Designing a minibinder against a Dr family adhesin

The target is the structural subunit of a Dr family adhesin, a protein that Enterobacteriaceae use to attach to host cells. The binding site combines a short helical stretch with neighboring strands and loops.

Target sequence: MKKKLIAAAVLFMTANMANAATLDNTSSVKADFEVVGGCTVSGTWTGEQVPAAVYQGSAKRVGVLGISLSGCTSQVYFEGTDKNSDGLPQATDPKGNKIIIVPSFNTLNTLVSKDATLNVFYSKNSLNDGDTLSVELVNRDQWNAKAGKHTMTLNVGTYSI

Starting binder, 73 residues: MSEKKRKLVEKLAEYWRIEEEDAELFVEVIRESGAKDPESVRKILKERNALTPDRMTDEQIEEMVDLTLEVLN

Predicted complex (target, then binder):
Amino acid sequence: MKKKLIAAAVLFMTANMANAATLDNTSSVKADFEVVGGCTVSGTWTGEQVPAAVYQGSAKRVGVLGISLSGCTSQVYFEGTDKNSDGLPQATDPKGNKIIIVPSFNTLNTLVSKDATLNVFYSKNSLNDGDTLSVELVNRDQWNAKAGKHTMTLNVGTYSI
Amino acid sequence: MSEKKRKLVEKLAEYWRIEEEDAELFVEVIRESGAKDPESVRKILKERNALTPDRMTDEQIEEMVDLTLEVLN
């Protein structure tokens, strides 16, 4: 005979149960903020109009790379995205031939050096905020320059030990 | 310019096929680097040798190390 024997224990729900908290009516706030004063590097290119001819090595300036620094004091670097086996920048002519491009000899004396481990050219001195380094680039080897568009892409950035 | 320095500048200009003014400036780059031993001078010469219009052979590099040390002393 299992009639109705259990009565609910309503009496003990007083103070101890009242300690449970609930979180209700929730909304979200997007709390973005900006950190400023970061170091940035930009590059500019002033290309030459090169007459079609045979040039001796280092005889022809092909352009000037400008490397500008903002928001810090640092040495800067550049590199070719297309490099020969020694890590030197290469331009590509209309027929797909590679032309090795390097800083002029005077630029190597005064403005930049090569890092043989990273295969980049880096500034001998640090630049300050707002400074621009101008790097004259030339053909390294004898070059039979053919008419048409020559392409090269250079990376620029900061150089730290 | 000393006779030893003139010879060094003329040889650099000949072997690398560069202007003598640029070769003379390069000699000052070596002097300012503080290099005083054959290995340090060889390193500087080999690094630049990869970037020049013409390139020295290993024998020419050793000749030029010796000439450079004569100027730096």

At the start, the binder's first three helices gather around target Phe105 and Asn109, while the end of the third helix and the following loop reach toward target Ser58 and Arg140. All structures and outcomes here are computed predictions about the interface, not measurements. Each trial alters the baseline, the best design so far, and its swaps are carried forward only where stated.

Problem: Binder Phe26, in the second helix, rests against target Phe105. What happens on changing phenylalanine 26 to serine?

Solution: The calculation disfavors the swap. No reliable pose emerges, but serine is probably too small and polar to replace the contact between two rings.

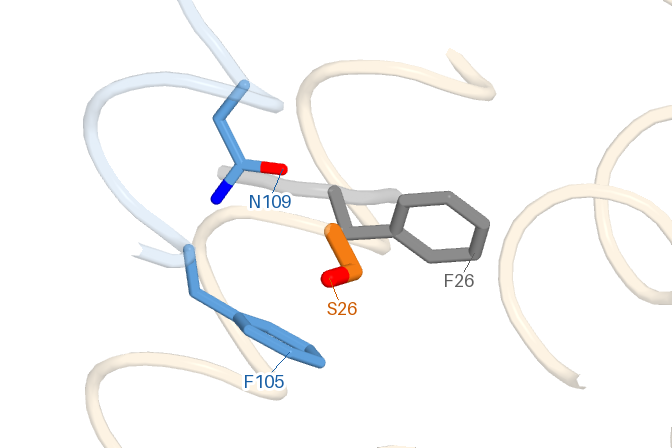
Phenylalanine 26 to serine near target Phe105 and Asn109, with the old side chain gray, the new one orange and target residues blue. Each close-up shows one of several predicted models, with close polar atoms joined by dashes; the text goes by what most predictions agree on, which may be fewer bonds.

Problem: Binder Pro53, in the loop, lies against target Gly57 and Ser58. How does proline 53 to glutamate fare alongside phenylalanine 26 to aspartate?

Solution: The pair is far inferior by the score, and its placement is uncertain. A charge beside target Phe105 may be costly, though either swap could contribute.

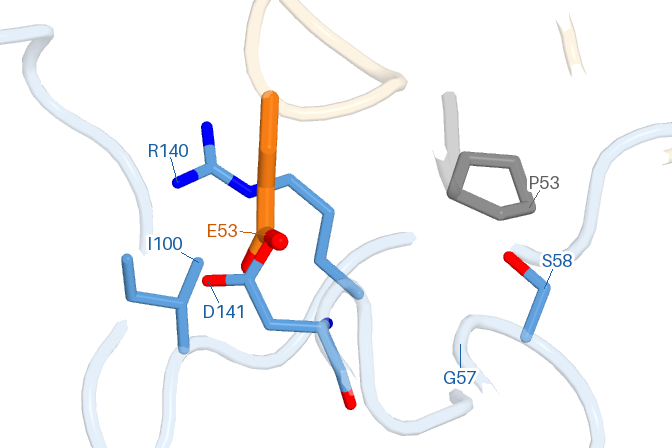
Proline 53 to glutamate, overlaid on the earlier pose, near target Gly57, Ser58, Arg140 and Asp141.

Problem: In the third helix, binder Arg48 touches target Phe105 and hydrogen-bonds to Asn109 and the Leu108 backbone, while binder Ala50 bonds through its backbone to target Arg140. What about arginine 48 to lysine, alanine 50 to valine and proline 53 to isoleucine?

Solution: Together they are predicted to weaken binding. The contacts are unresolved, but lysine may be unable to reproduce arginine's several hydrogen bonds.

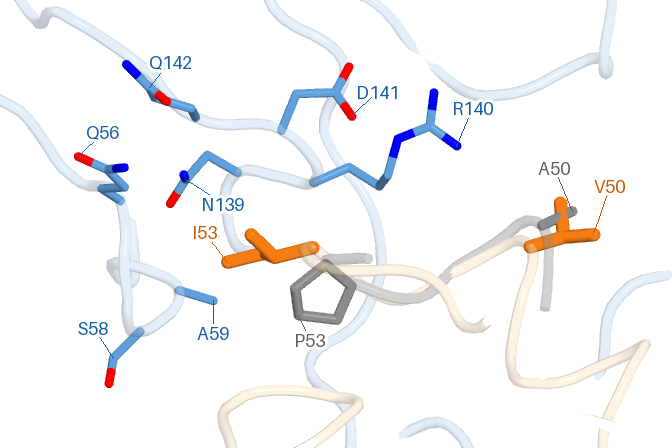
Proline 53 to isoleucine and alanine 50 to valine near target Ser58, Arg140 and Asp141.

Problem: Binder Arg55, in the loop, forms a salt bridge with target Asp141 but sits near the positive Arg140. What comes of arginine 55 to histidine with phenylalanine 26 to leucine?

Solution: This variant is inferior by the score and has no dependable pose. Losing the aromatic ring, the salt bridge or both could account for it.

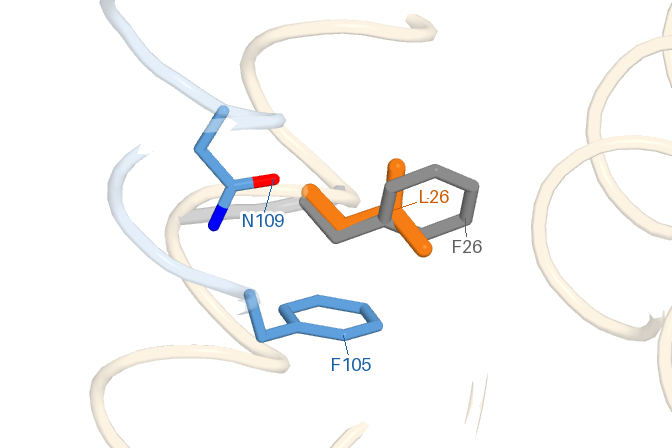
Phenylalanine 26 to leucine near target Phe105 and Asn109.

Problem: What does proline 53 to glycine do alone, at the binder position beside target Gly57 and Ser58?

Solution: It is strongly favored by the calculation and becomes the baseline. Gly53 only grazes target Arg140 and Asp141, but its neighbors gain hydrogen bonds, from the Thr52 backbone to target Ser58 and from Arg55 to the target's Gly57 backbone. Binder Arg48 also settles against target Asn109 and away from the positive Lys124, although binder Asp22 and Leu51 lose some packing. Glycine's flexibility probably allows a fit that rigid proline prevents.

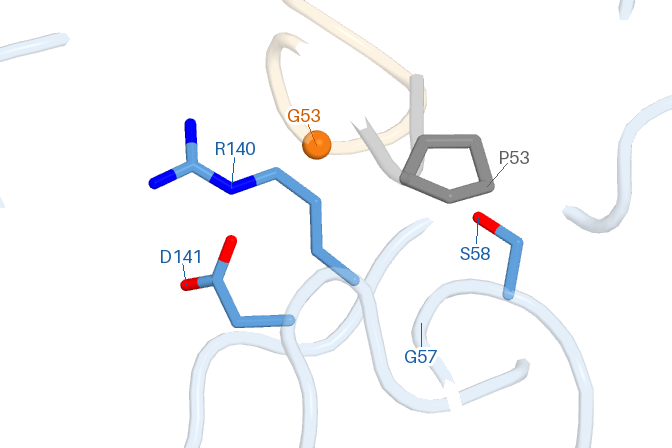
Proline 53 to glycine near target Gly57, Ser58, Arg140 and Asp141.

Problem: Binder Leu25 touches target Asn109, in the patch also held by binder Phe26 and Arg48. What follows from leucine 25 to lysine, phenylalanine 26 to glutamate and arginine 48 to phenylalanine?

Solution: Binding is predicted to weaken greatly, with no clear pose. Two hydrophobic contacts become charged and arginine's hydrogen-bonding group disappears, so several causes are plausible.

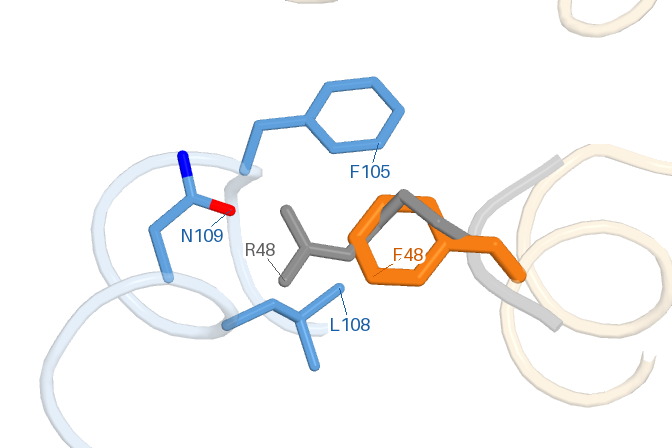
Arginine 48 to phenylalanine near target Phe105, Leu108 and Asn109.

Problem: Binder Asp22, in the second helix, hydrogen-bonds to target Asn109 through its backbone. How does the charge reversal of aspartate 22 to lysine play out?

Solution: The calculation strongly disfavors it. That bond survives, but binder Leu51 loses contact with target Lys114, and binder Thr52 loses its bond to target Ser58. These distant losses suggest a shifted fit, which the local contacts do not explain.

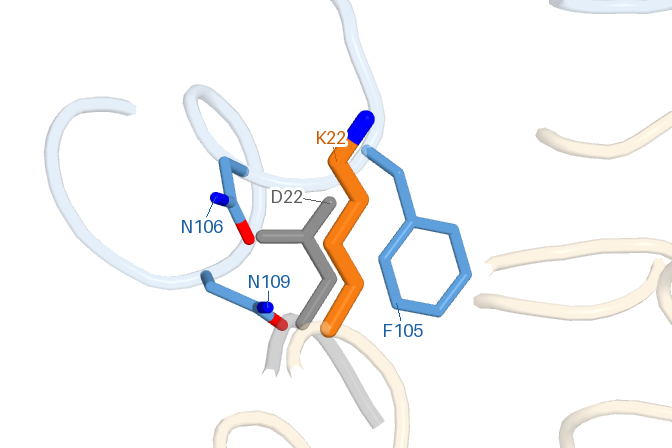
Aspartate 22 to lysine near target Phe105, Asn106 and Asn109.

Problem: In the binder's loop, Asp54 has no steady partner, and Arg55 now touches and hydrogen-bonds to target Gly57. What about aspartate 54 to histidine with arginine 55 to methionine?

Solution: The pair is superior by the score and is carried forward. His54 brushes target Arg140, and Met55 brushes target Gly57 and Ser58. Binder Leu51 regains target Leu88, while other contacts lapse, including binder Thr52's bond to target Ser58. Better seating of Leu51 may help, but neither swap can take sole credit.

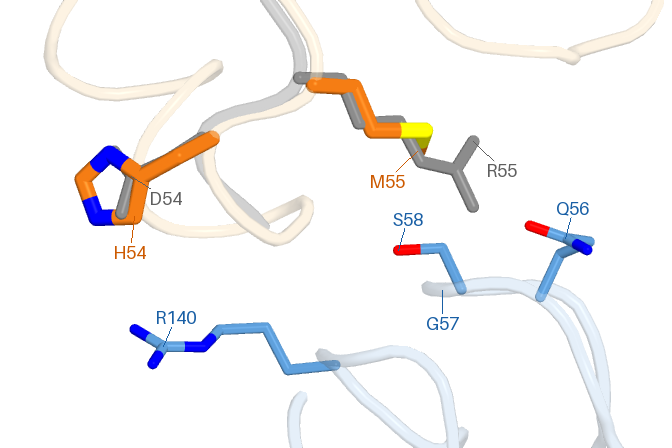
Arginine 55 to methionine and aspartate 54 to histidine near target Gly57, Ser58 and Arg140.

Problem: Binder Leu51, in the third helix, nestles among target Leu88, Leu108 and Phe121. How does this hydrophobic pocket take leucine 51 to phenylalanine?

Solution: The swap is predicted to weaken binding sharply. Phe51 keeps those partners and adds target Lys114 and a backbone bond to target Ser58. The contacts alone do not explain the drop, though the bulkier ring may strain the fit.

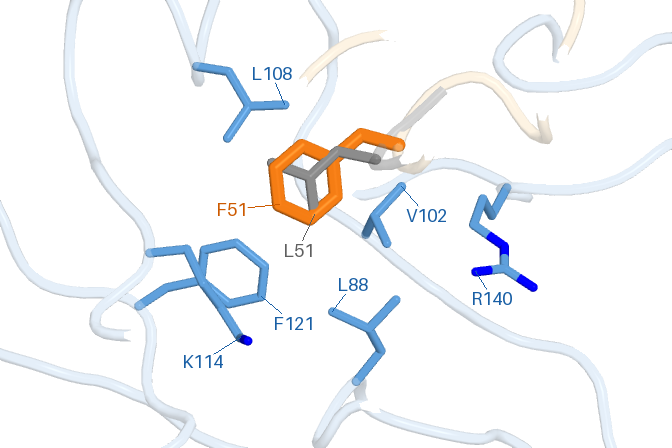
Leucine 51 to phenylalanine among target Leu88, Leu108, Lys114 and Phe121.

Problem: In the same pocket, what does leucine 51 to valine do?

Solution: It is disfavored by the calculation. Val51 touches target Val102, Leu108 and Phe121 but misses Leu88, suggesting that leucine's length and shape fit better.

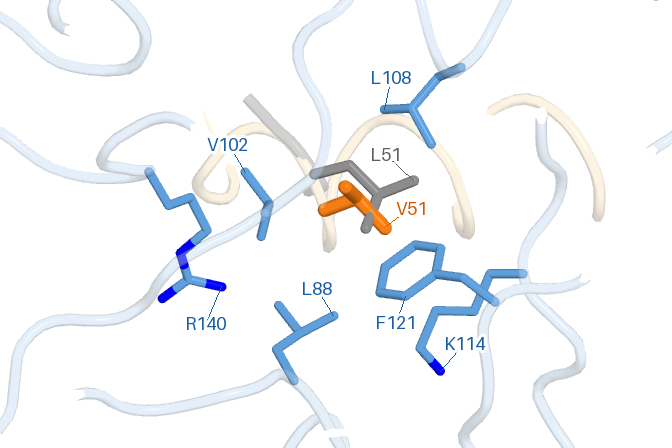
Leucine 51 to valine among target Leu88, Val102, Leu108 and Phe121.

Problem: Binder Ile18, in the first loop, touches target Phe105, binder Ala50 bonds to target Arg140, and binder Met55 makes only glancing contact. What results from isoleucine 18 to alanine, alanine 50 to valine and methionine 55 to arginine?

Solution: The set is predicted to strengthen binding and becomes the baseline. Ala18 still reaches target Phe105, and Arg55 skims target Gly57. Val50 keeps its backbone bond and now leans on target Asp86, to which binder His54 gains a hydrogen bond. Binder Asp22 also regains target Phe105. The contacts around Asp86 are a plausible reason, though no swap is isolated.

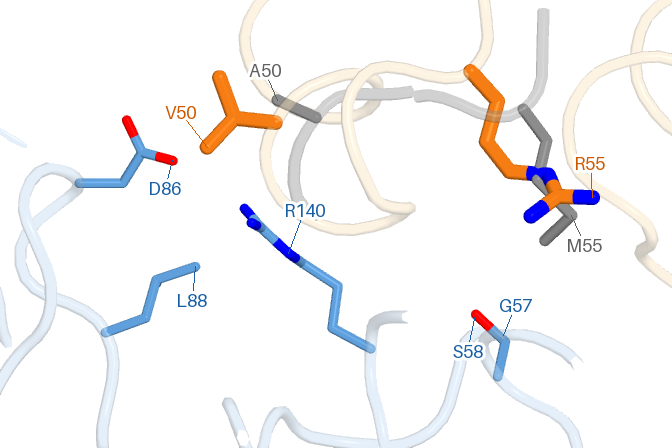
Alanine 50 to valine and methionine 55 to arginine near target Gly57, Asp86 and Arg140.

Problem: Binder Ala23 just reaches target Phe105, while the binder's Leu51 fills the pocket and its His54 bonds to target Asp86. What about alanine 23 to isoleucine, leucine 51 to histidine and histidine 54 to alanine?

Solution: The result is far inferior by the score. Ile23 packs against target Phe105 and binder Arg55 pairs with target Asp141, near the like-charged Arg140. However, His51 misses target Leu88 and Ala54 has no steady partner. A polar ring in the pocket and the lost hydrogen bond likely outweigh the gains.

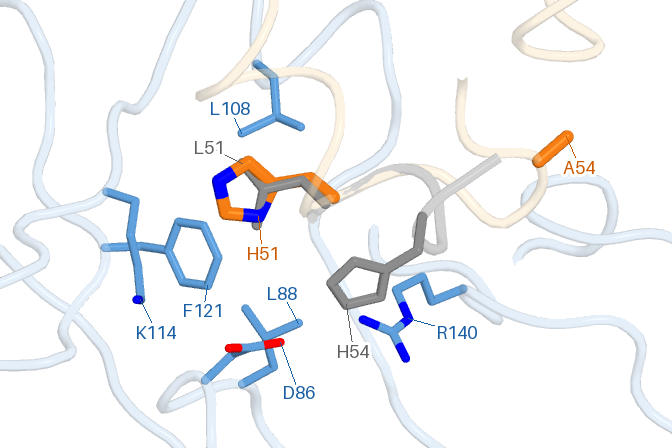
Leucine 51 to histidine and histidine 54 to alanine near target Asp86, Leu88, Leu108 and Phe121.

Problem: Binder Glu70, in the fourth helix, has no lasting target contact. What is the effect of glutamate 70 to aspartate?

Solution: The score is essentially unchanged. Asp70 keeps the charge and stays clear of the target, which probably explains it.

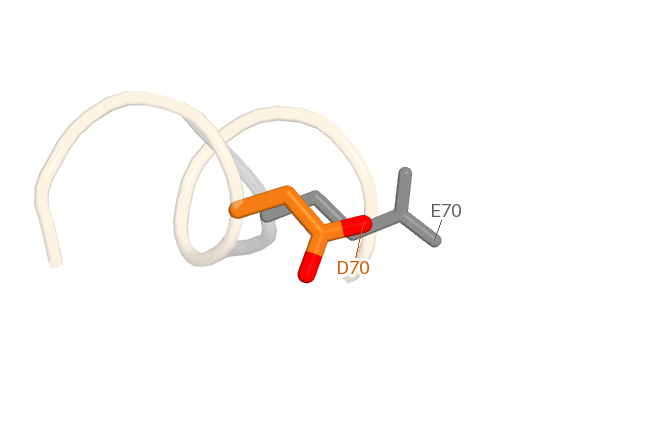
Glutamate 70 to aspartate, with no target residue close enough to draw.

Problem: Binder Glu10, in the first helix, also lacks a target partner. What about glutamate 10 to lysine?

Solution: Predicted binding stays about level, and the baseline stands. Binder Arg48 gains a bond to the target's Phe105 backbone, but Lys10 seems too remote for its charge to matter.

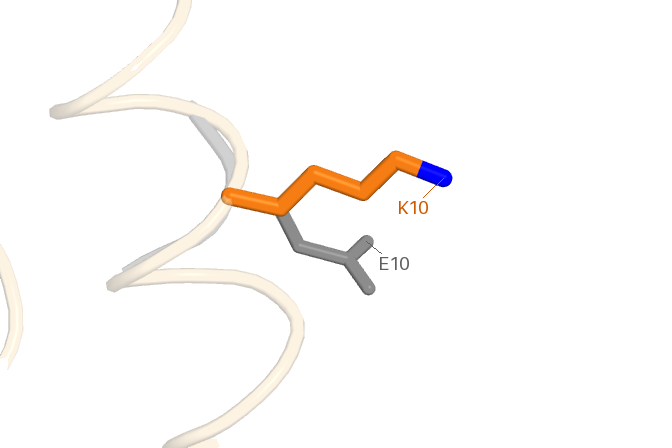
Glutamate 10 to lysine, with no target residue nearby.

Problem: Binder Leu25 and Phe26 meet target Asn109 and Phe105, and binder Arg55 skims target Gly57. How do leucine 25 to tyrosine, phenylalanine 26 to valine and arginine 55 to leucine fare?

Solution: They are heavily disfavored by the calculation. With no trustworthy pose, disrupted packing along the second helix is only a likely cause.

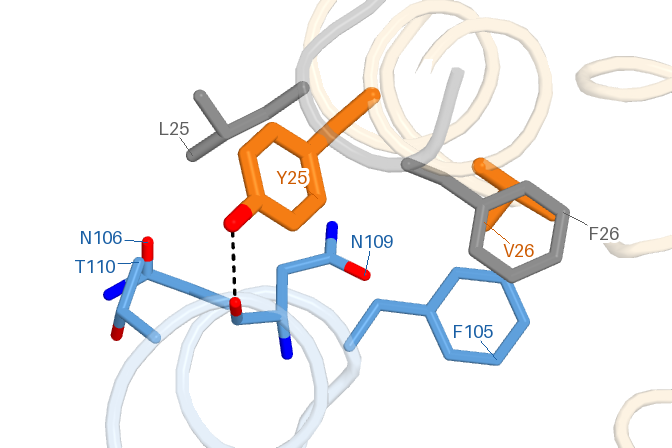
Leucine 25 to tyrosine and phenylalanine 26 to valine near target Phe105, Asn109 and Thr110.

Problem: Binder Asp22 now touches target Phe105 and Asn106 as well as bonding to Asn109. What does aspartate 22 to leucine do with phenylalanine 26 to histidine?

Solution: Much weaker binding is predicted, and the pose is uncertain. Histidine may be too polar a substitute, and losing aspartate may add to the cost.

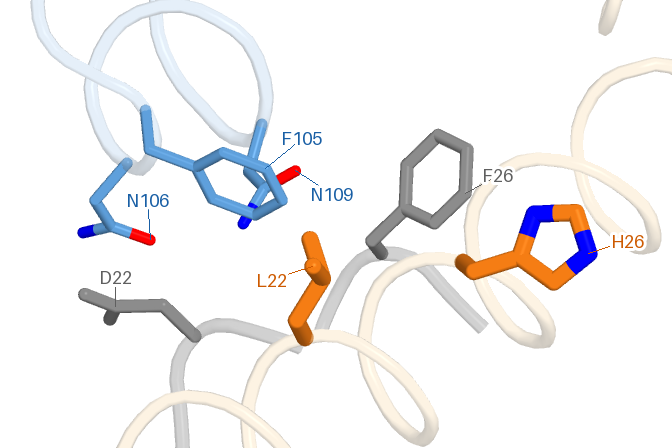
Aspartate 22 to leucine and phenylalanine 26 to histidine, overlaid on the earlier pose, near target Phe105, Asn106 and Asn109.

Problem: On the binder helix facing target Phe105 and Asn109, what comes of alanine 23 to valine, leucine 25 to phenylalanine and phenylalanine 26 to glutamate?

Solution: By the score, this is far inferior to the baseline. The binder cannot be placed reliably, and a ring at position 25 apparently cannot make up for the one lost next door.

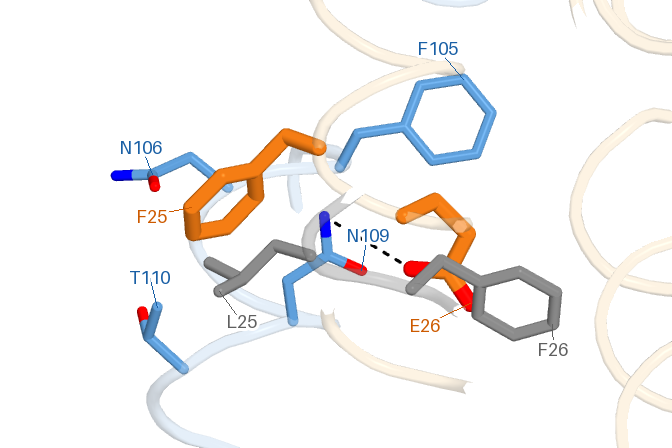
Leucine 25 to phenylalanine and phenylalanine 26 to glutamate near target Phe105, Asn109 and Thr110.

The best design comes from the eleventh trial and carries isoleucine 18 to alanine, alanine 50 to valine, proline 53 to glycine and aspartate 54 to histidine. It is far superior to the start by the score, with a confidently predicted interface.

Final binder: MSEKKRKLVEKLAEYWRAEEEDAELFVEVIRESGAKDPESVRKILKERNVLTGHRMTDEQIEEMVDLTLEVLN

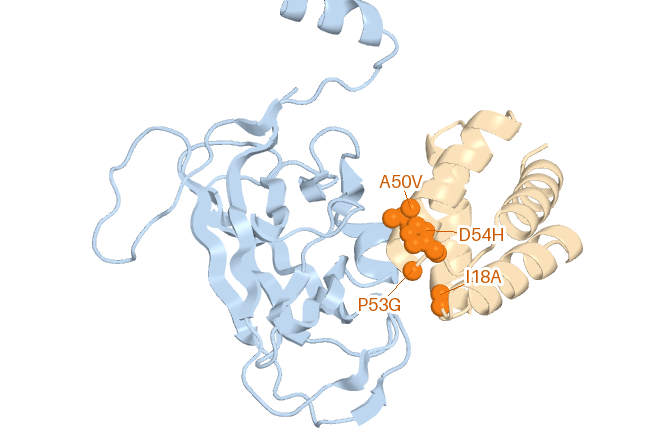
The final complex, with the target pale blue, the binder pale orange and side chains that differ from the start as orange spheres.

The predictions favor a binder that surrounds target Phe105 with Trp16, Ala18, Phe26 and Thr52, and meets target Asn109 with Leu25, Val29 and a hydrogen-bonding Arg48. They prefer aspartate at binder position 22, leucine at 51 for the hydrophobic pocket and flexible glycine at 53. Binder Val50 and His54 appear to suit target Asp86, although each arrives with other swaps.

The calculations argue against lysine at binder position 22 and against larger, smaller or polar substitutes for Leu51. Every variant lacking binder Phe26 is also disfavored, though only serine is tested alone.